Scientist: The site on this DUF3349 domain-containing protein from Pseudomonadaceae mixes aromatic rings, acidic side chains and exposed backbone. How does a small helical binder cover the greasy parts while satisfying the polar ones?

The target is: MTTPAELHESLLDTFNMLNKAYPDGINERDYFPILALLYEFFSDRNLANLISNITKKDPDLVLNDIYASVSTKKPSDTEIQSIKTHLNKYDFSSICTDD

The starting 85-residue minibinder is: SKEERKERLLAVLREVLEEAEKENGGKPLSAEGMYQAFREYLEKRSEEELKALAEKYGQSSIKSFKIFFFNVVDDFIDELEAENQ

Modelled complex:
């Protein structure tokens, strides 16, 4: 369920960034690294809803994937850094980390 | 831990909401009203205070702290709505 009025600025900016970076959808290679990277900035529920809206996957399934991304399917630091470098081309640092 | 930082911030949000409700004549705020109260709480903070809050909540920047803050706000409002069921 989409709640646009309750989606705050950072979630909307992140949603738009991901759509620009992955116009045909998030591929299987990058999915878990994206989850692991974004986990540090967003609540579990908000991240699950955000990724659900992009992938059209059930939010509860995405939530399970989020937990896996920081545990049993945790990507290497190199994989996470590669995703961060890619997303910085689409303003990731400006959206999430830079003052 | 992230969960411990969230619980500490939730306690702060409860205090902010109680004060906002007193200013609203003791009446409950709408979800939009609650978000506005929490935005105003942050807007009243100096840059020095925001840097201190970021550090206290394990965030590397004011921006990442504001993201964390509003994510906890979302969870707080969801919890309140669940309690009314």
């Amino acid at each position: 369920m989409t709640t646009p009025a309750e989606l705050h600025e950072s979630l909307l900016d992140t949603f738009n960034m991901l759509n620009k970076a992955y116009p045909d959808g998030i591929n299987e290679r990058d999915y878990f690294p994206i989850l692991a990277l974004l986990y540090e900035f967003f609540s579990d529920r908000n991240l699950a809803n955000l990724i659900s809206n992009i992938t059209k996957k059930d939010p509860d399934l995405v939530l399970n994937d989020i937990y896996a991304s920081v545990s049993t399917k945790k990507p290497s630091d190199t994989e996470i850094q590669s995703i961060k470098t890619h997303l910085n081309k689409y303003d990731f640092s400006s959206i999430c980390t830079d003052d | 831990s992230k969960e411990e930082r969230k619980e500490r911030l939730l306690a702060v949000l409860r205090e902010v909401l109680e004060e906002a409700e007193k200013e609203n004549g003791g009446k409950p705020l709408s979800a939009e009203g609650m978000y506005q109260a929490f935005r105003e709480y942050l807007e009243k903070r100096s840059e020095e205070e925001l840097k201190a809050l970021a550090e206290k909540y394990g965030q590397s920047s004011i921006k990442s702290f504001k993201i964390f803050f509003f994510n906890v706000v979302d969870d707080f409002i969801d919890e309140l709505e669940a309690e009314n069921q």

Colleague: It starts with helix 4 against target F41, F42 and the C-terminal tail, and helix 1 reaching target Y39 and D44. Each trial changes the parent, the best binder so far. All structures and outcomes here are model predictions, and experiments might show otherwise.

Scientist: The first trial changes I to T at position 62 and K to W at position 63. Both backbones hydrogen-bond to target D99, and K63 also bonds to the target's S94 backbone and rests against I95, C96 and D98. What happens?

Colleague: The pair comes out far behind in the prediction, with no reliable placement. Losing a flexible positive side chain beside the acidic tail may matter, but the two effects can't be separated.

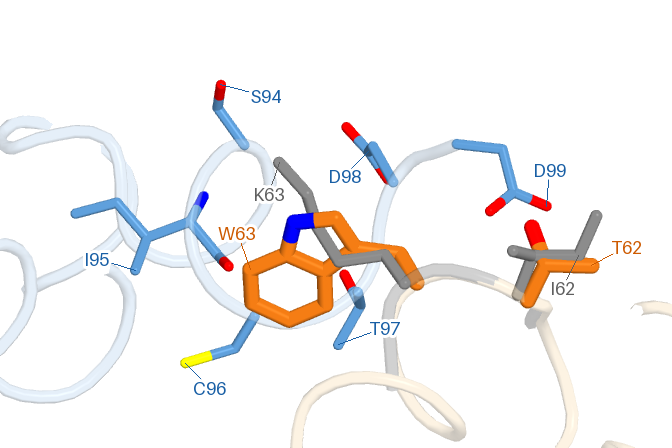
Binder positions 62 (I to T) and 63 (K to W) near target S94 through D99, overlaid on the parent's pose, with old side chains gray, new ones orange and target residues blue. Throughout, dashed lines are the polar contacts of just the one model drawn; a bond that most other predictions lack is treated as absent in the text.

Scientist: And K to R at position 2 with N to Q at position 71? K2 pairs with target D44 and bonds to the Y39 and F42 backbones. N71 bonds to target N46 and the F41 and S43 backbones.

Colleague: They are expected to hurt badly, leaving the pose uncertain. Both keep their chemistry but lengthen, so precise reach may matter at either position.

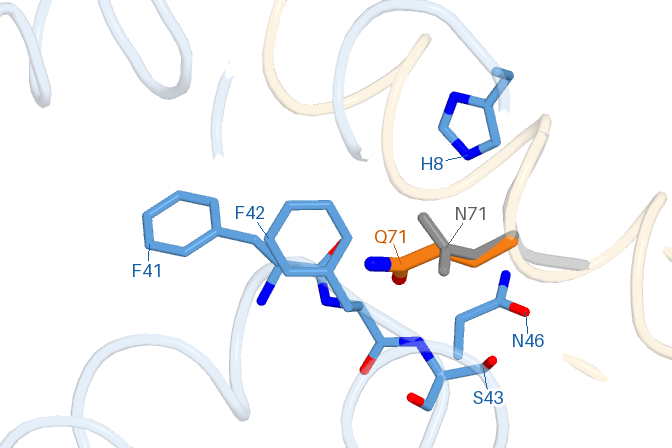
N to Q at binder position 71 near target F41, S43 and N46, overlaid on the parent's pose.

Scientist: D75 only grazes target S43 and R45. What about D to H at position 75?

Colleague: It falls far behind in the prediction, and no dependable pose emerges. Such light contacts explain little, though a negative charge near target R45 may be useful.

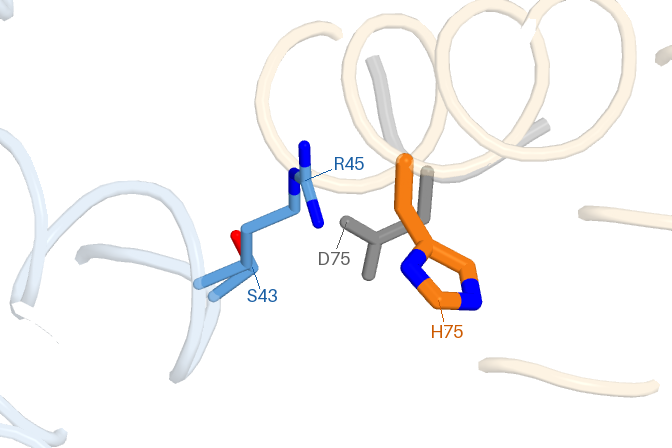
D to H at binder position 75 beside target S43 and R45, overlaid on the parent's pose.

Scientist: Next is S to R at position 61 with N to E at position 71. S61 bonds to the target's T97 backbone, and N71 to the F41, S43 and N46 patch.

Colleague: These are expected to hurt greatly, and the docking is unresolved. Glutamate cannot donate hydrogen bonds to backbone carbonyls, though the bulky arginine could also be responsible.

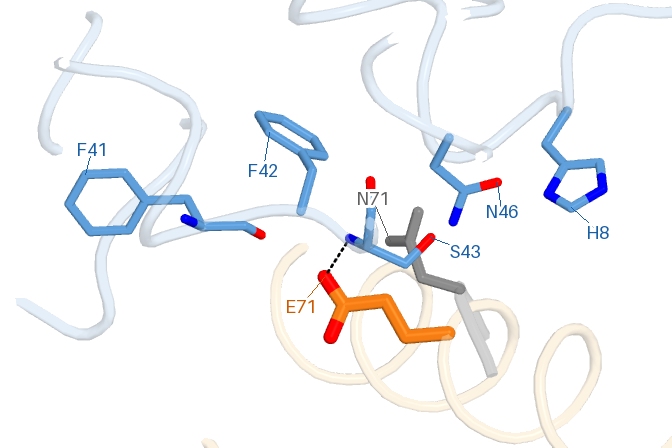
N to E at binder position 71 near target F41, S43 and N46.

Scientist: How does D to H at position 74 fare? The aspartate hydrogen-bonds to target N46.

Colleague: It comes out behind in the prediction, without a trustworthy pose. A ring probably cannot reproduce that small carboxylate's interactions.

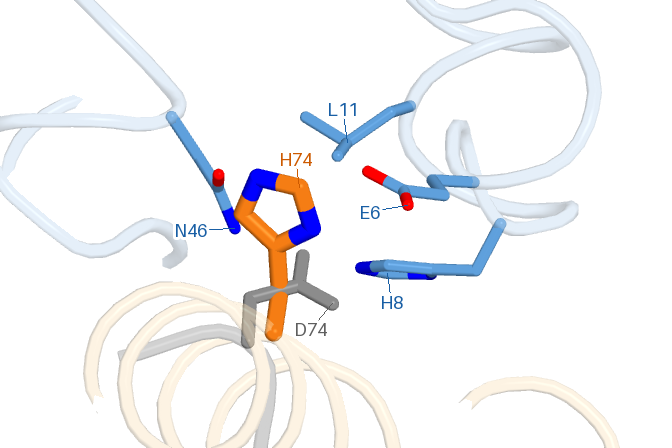
D to H at binder position 74 near target H8, L11 and N46, overlaid on the parent's pose.

Scientist: What of S to T at position 64, where serine rests against target F41?

Colleague: That is expected to hurt, and the placement becomes doubtful. The extra methyl may crowd a close approach.

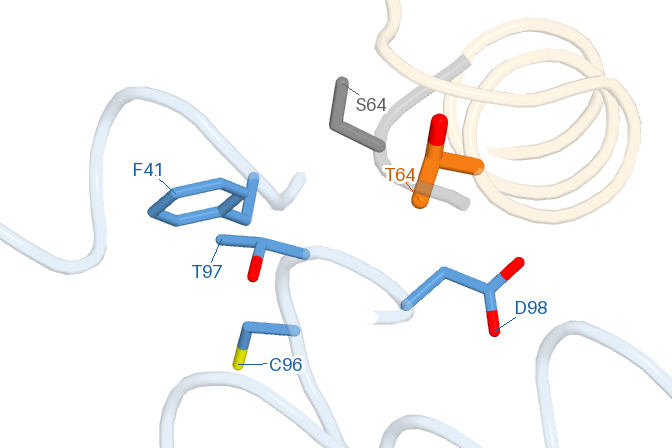
S to T at binder position 64 near target F41 and C96.

Scientist: And N to H at position 71 alone, replacing the amide that bonds to target F41, S43 and N46?

Colleague: The prediction puts it far behind, with no settled pose. Histidine can donate and accept hydrogen bonds, but presumably has the wrong shape here.

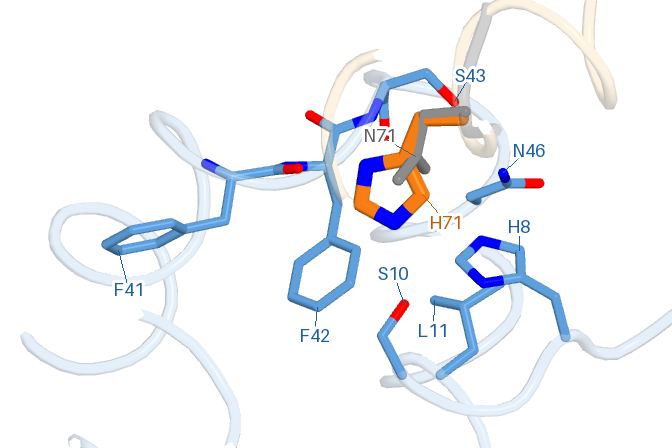
N to H at binder position 71 near target F41, S43 and N46, overlaid on the parent's pose.

Scientist: Now Q to L at position 59 with I to V at position 62. Q59 has no consistent target contact, and I62 bonds to target D99 through its backbone.

Colleague: This comes out far ahead in the prediction and becomes the parent. V62 keeps the backbone bond, while L59 brushes target E40 and F41. Leucine may add greasy cover by the ring, although so light a touch hardly explains the gain.

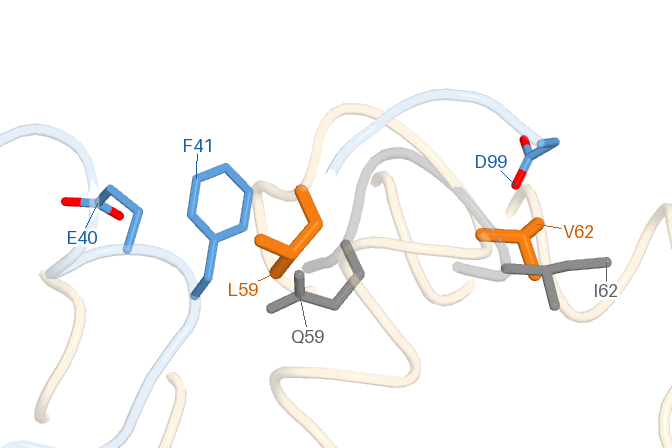
Q to L at binder position 59 and I to V at position 62, with target E40, F41 and D99.

Scientist: What about N to D at position 71, again at the patch around target F41, S43 and N46?

Colleague: It is expected to hurt severely, and the model cannot place the binder reliably. Aspartate has asparagine's size but is charged and lacks its donor group. With the histidine result, that suggests both shape and donation matter.

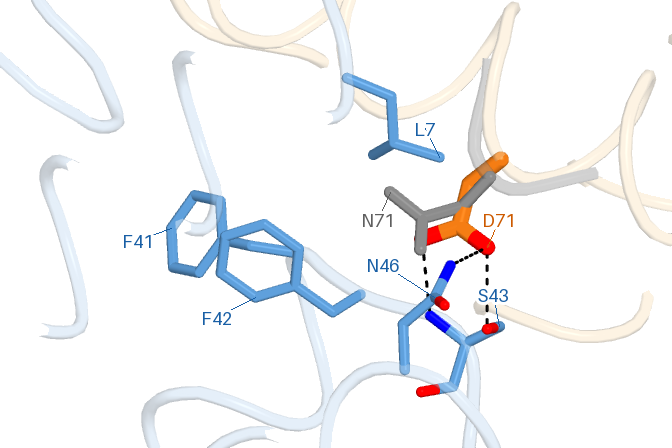
N to D at binder position 71 near target F41, S43 and N46.

Scientist: Then K to A at position 2 with D to Y at position 74? K2 engages target Y39, F42 and D44. D74 now touches target L7, pairs with R45 and bonds to N46.

Colleague: Far behind in the prediction, with the pose in doubt. Two salt-bridging groups disappear together, and either loss could matter.

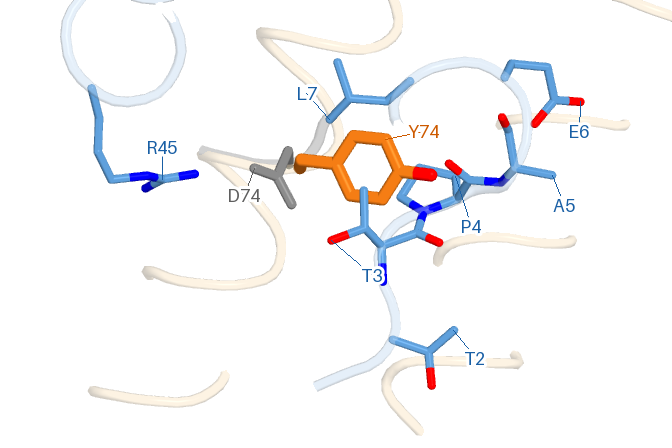
D to Y at binder position 74 near target T2 through L7 and R45, overlaid on the parent's pose.

Scientist: Next come R to Q at position 45 and V to I at position 62. The binder's R45 makes no lasting target contact, and V62 has the backbone bond to target D99.

Colleague: The pair is expected to help and is carried forward. I62 keeps that bond and also nestles against target D99, while Q45 stays out of contact. Binder R5 gains a salt bridge to target E40, and binder K63 loses contact with D98. The added contacts may explain the gain, but neither substitution is isolated.

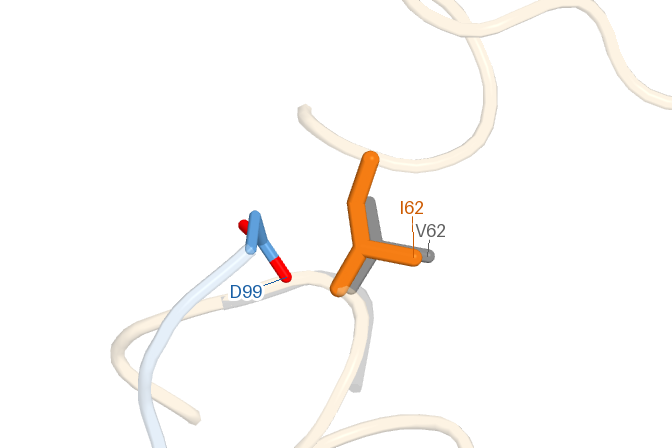
V to I at binder position 62 beside target D99.

Scientist: And Y to F at position 57 with L to Q at position 59? Y57 has no regular target partner, while L59 now lies against target F41.

Colleague: They come out far behind in the prediction. F57 stays uninvolved, Q59 merely skims target E40, and binder Y35 leaves target T3. This fits a benefit from leucine at 59, though position 57 may contribute.

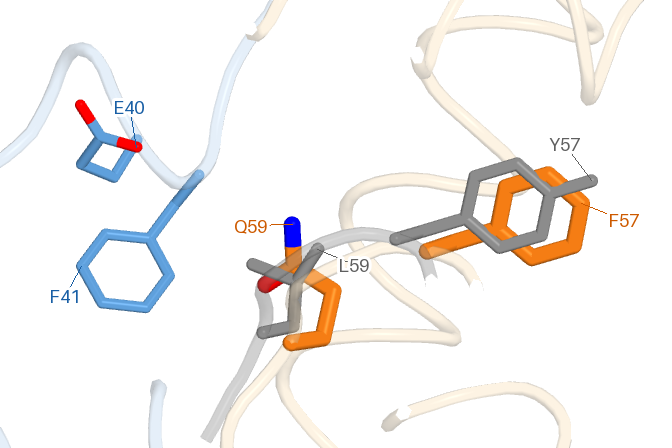
Y to F at binder position 57 and L to Q at position 59, with target E40 and F41.

Scientist: What does E to D at position 81 do? E81 has no stable target contact.

Colleague: The prediction is essentially level, so the parent stays. D81 also makes no lasting contact, which probably explains the tolerance. Elsewhere, binder E3 approaches the like-charged target D44.

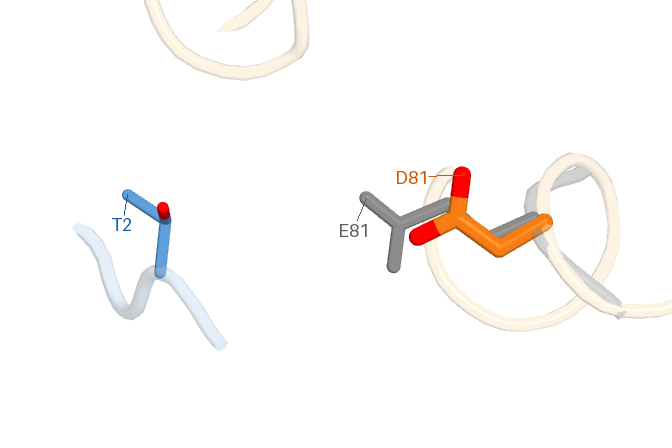
E to D at binder position 81, with target T2.

Scientist: How about R to W at position 5 with Y to F at position 35? R5 pairs with target E40. Y35 bonds to the target's T2 backbone and touches T2, T3 and P4.

Colleague: That combination is expected to hurt greatly. W5 finds no steady partner, and F35 meets target N64 instead. Losing the salt bridge or the hydroxyl could be responsible.

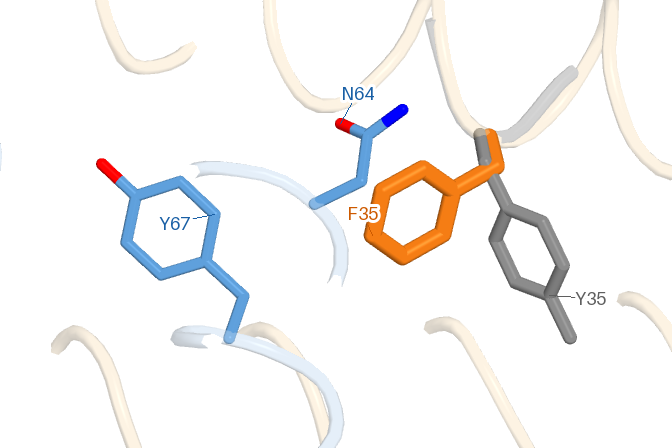
Y to F at binder position 35 near target N64 and Y67, with the parent overlaid on the new pose.

Scientist: Now K to H at position 63 with D to E at position 74. K63 contacts target S94, C96 and D99, and D74 contacts target L7, R45 and N46.

Colleague: It lands far behind in the prediction. E74 keeps those partners and adds target T3, while H63 bonds to the target's I95 backbone instead of S94. Binder S61 loses its packing on target T97, and binder S64 its backbone bond to C96. A loosened hold on the tail is one plausible cause.

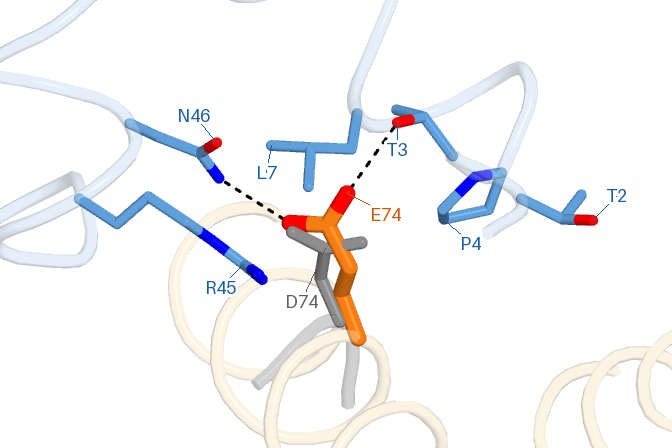
D to E at binder position 74 near target T3, L7, R45 and N46.

Scientist: And F to K at position 70? The phenylalanine sits against target P4 and E6.

Colleague: This comes out ahead in the prediction and becomes the parent. K70 only grazes target S10, and binder Y35 lets go of target T2 and T3. Meanwhile, binder K63 gains packing and a backbone bond at target D98. Giving up the target's N-terminus may permit better seating on the tail, despite binder E3 nearing target D44.

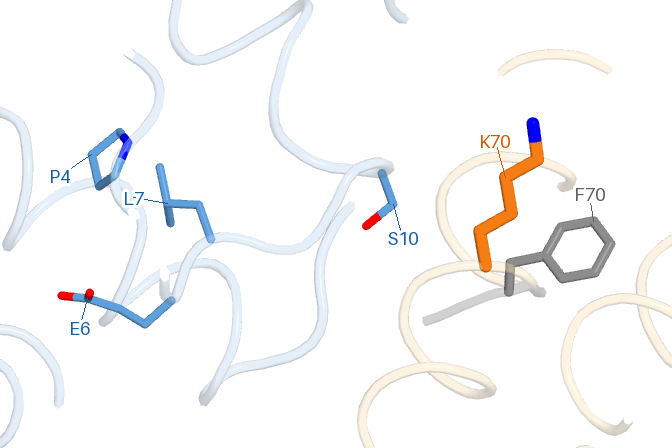
F to K at binder position 70 near target P4, E6, L7 and S10.

Scientist: What about I to T at position 62 with D to M at position 74? I62 contacts target D99. D74 now touches target H8 and bonds to S10 and N46.

Colleague: These are expected to hurt substantially. T62 adds a hydrogen bond to target D99, and M74 lies against target T3, L11 and N46 without the polar bonds. Binder K63 loses its bond to target D98, and binder D78 its bond to H8. New contacts elsewhere apparently don't compensate.

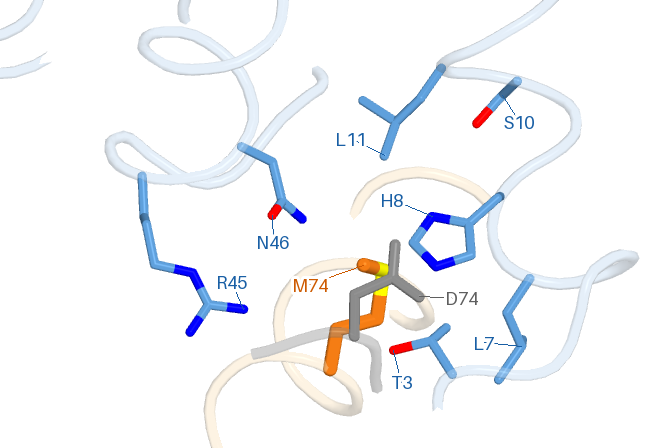
D to M at binder position 74 near target T3, H8, S10, L11 and N46.

Scientist: And A to V at position 37 with K to A at position 63? A37 has no persistent target contact, while K63 engages target S94, I95, C96, D98 and D99.

Colleague: The pair comes out far behind in the prediction, with no credible pose. Alanine cannot match lysine's reach along the tail, though valine might also disturb the binder's fold.

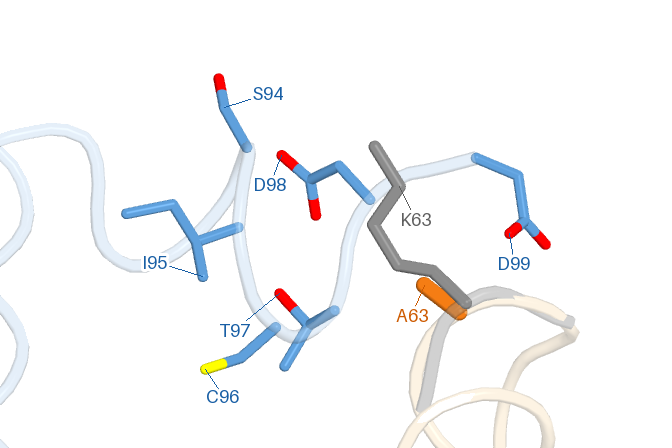
K to A at binder position 63 near target S94 through D99, overlaid on the parent's pose.

Scientist: Which design is best overall?

Colleague: The one carrying R to Q at position 45, L in place of Q at position 59, and F to K at position 70, with isoleucine restored at 62. It comes out far ahead of the start in the prediction, with a confidently modelled interface.

Its sequence is: SKEERKERLLAVLREVLEEAEKENGGKPLSAEGMYQAFREYLEKQSEEELKALAEKYGLSSIKSFKIFFKNVVDDFIDELEAENQ

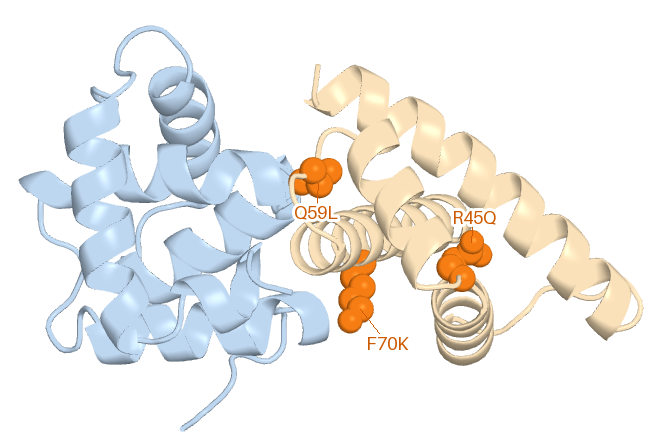
The final complex, with the target pale blue, the binder pale orange and side chains that differ from the start as orange spheres.

Scientist: So what does this target want from a binder?

Colleague: The predictions favor a short amide at binder position 71 for target S43 and N46, and aspartates at 74, 75 and 78 facing the target's polar H8, S10, S43, R45 and N46. Small S64 and hydrophobic I67 cover target F41, with leucine apparently useful nearby at 59. Binder S61, I62 and K63 hold the target's tail, largely through bonds involving backbone, while positive K2 and R5 meet target D44 and E40. Lysine is favored over phenylalanine at 70.

The clearest things to avoid are histidine at 71, 74 or 75, aspartate at 71 and threonine at 64. Replacing the binder's K2, R5 or K63 also looks risky, though that evidence comes only from paired substitutions.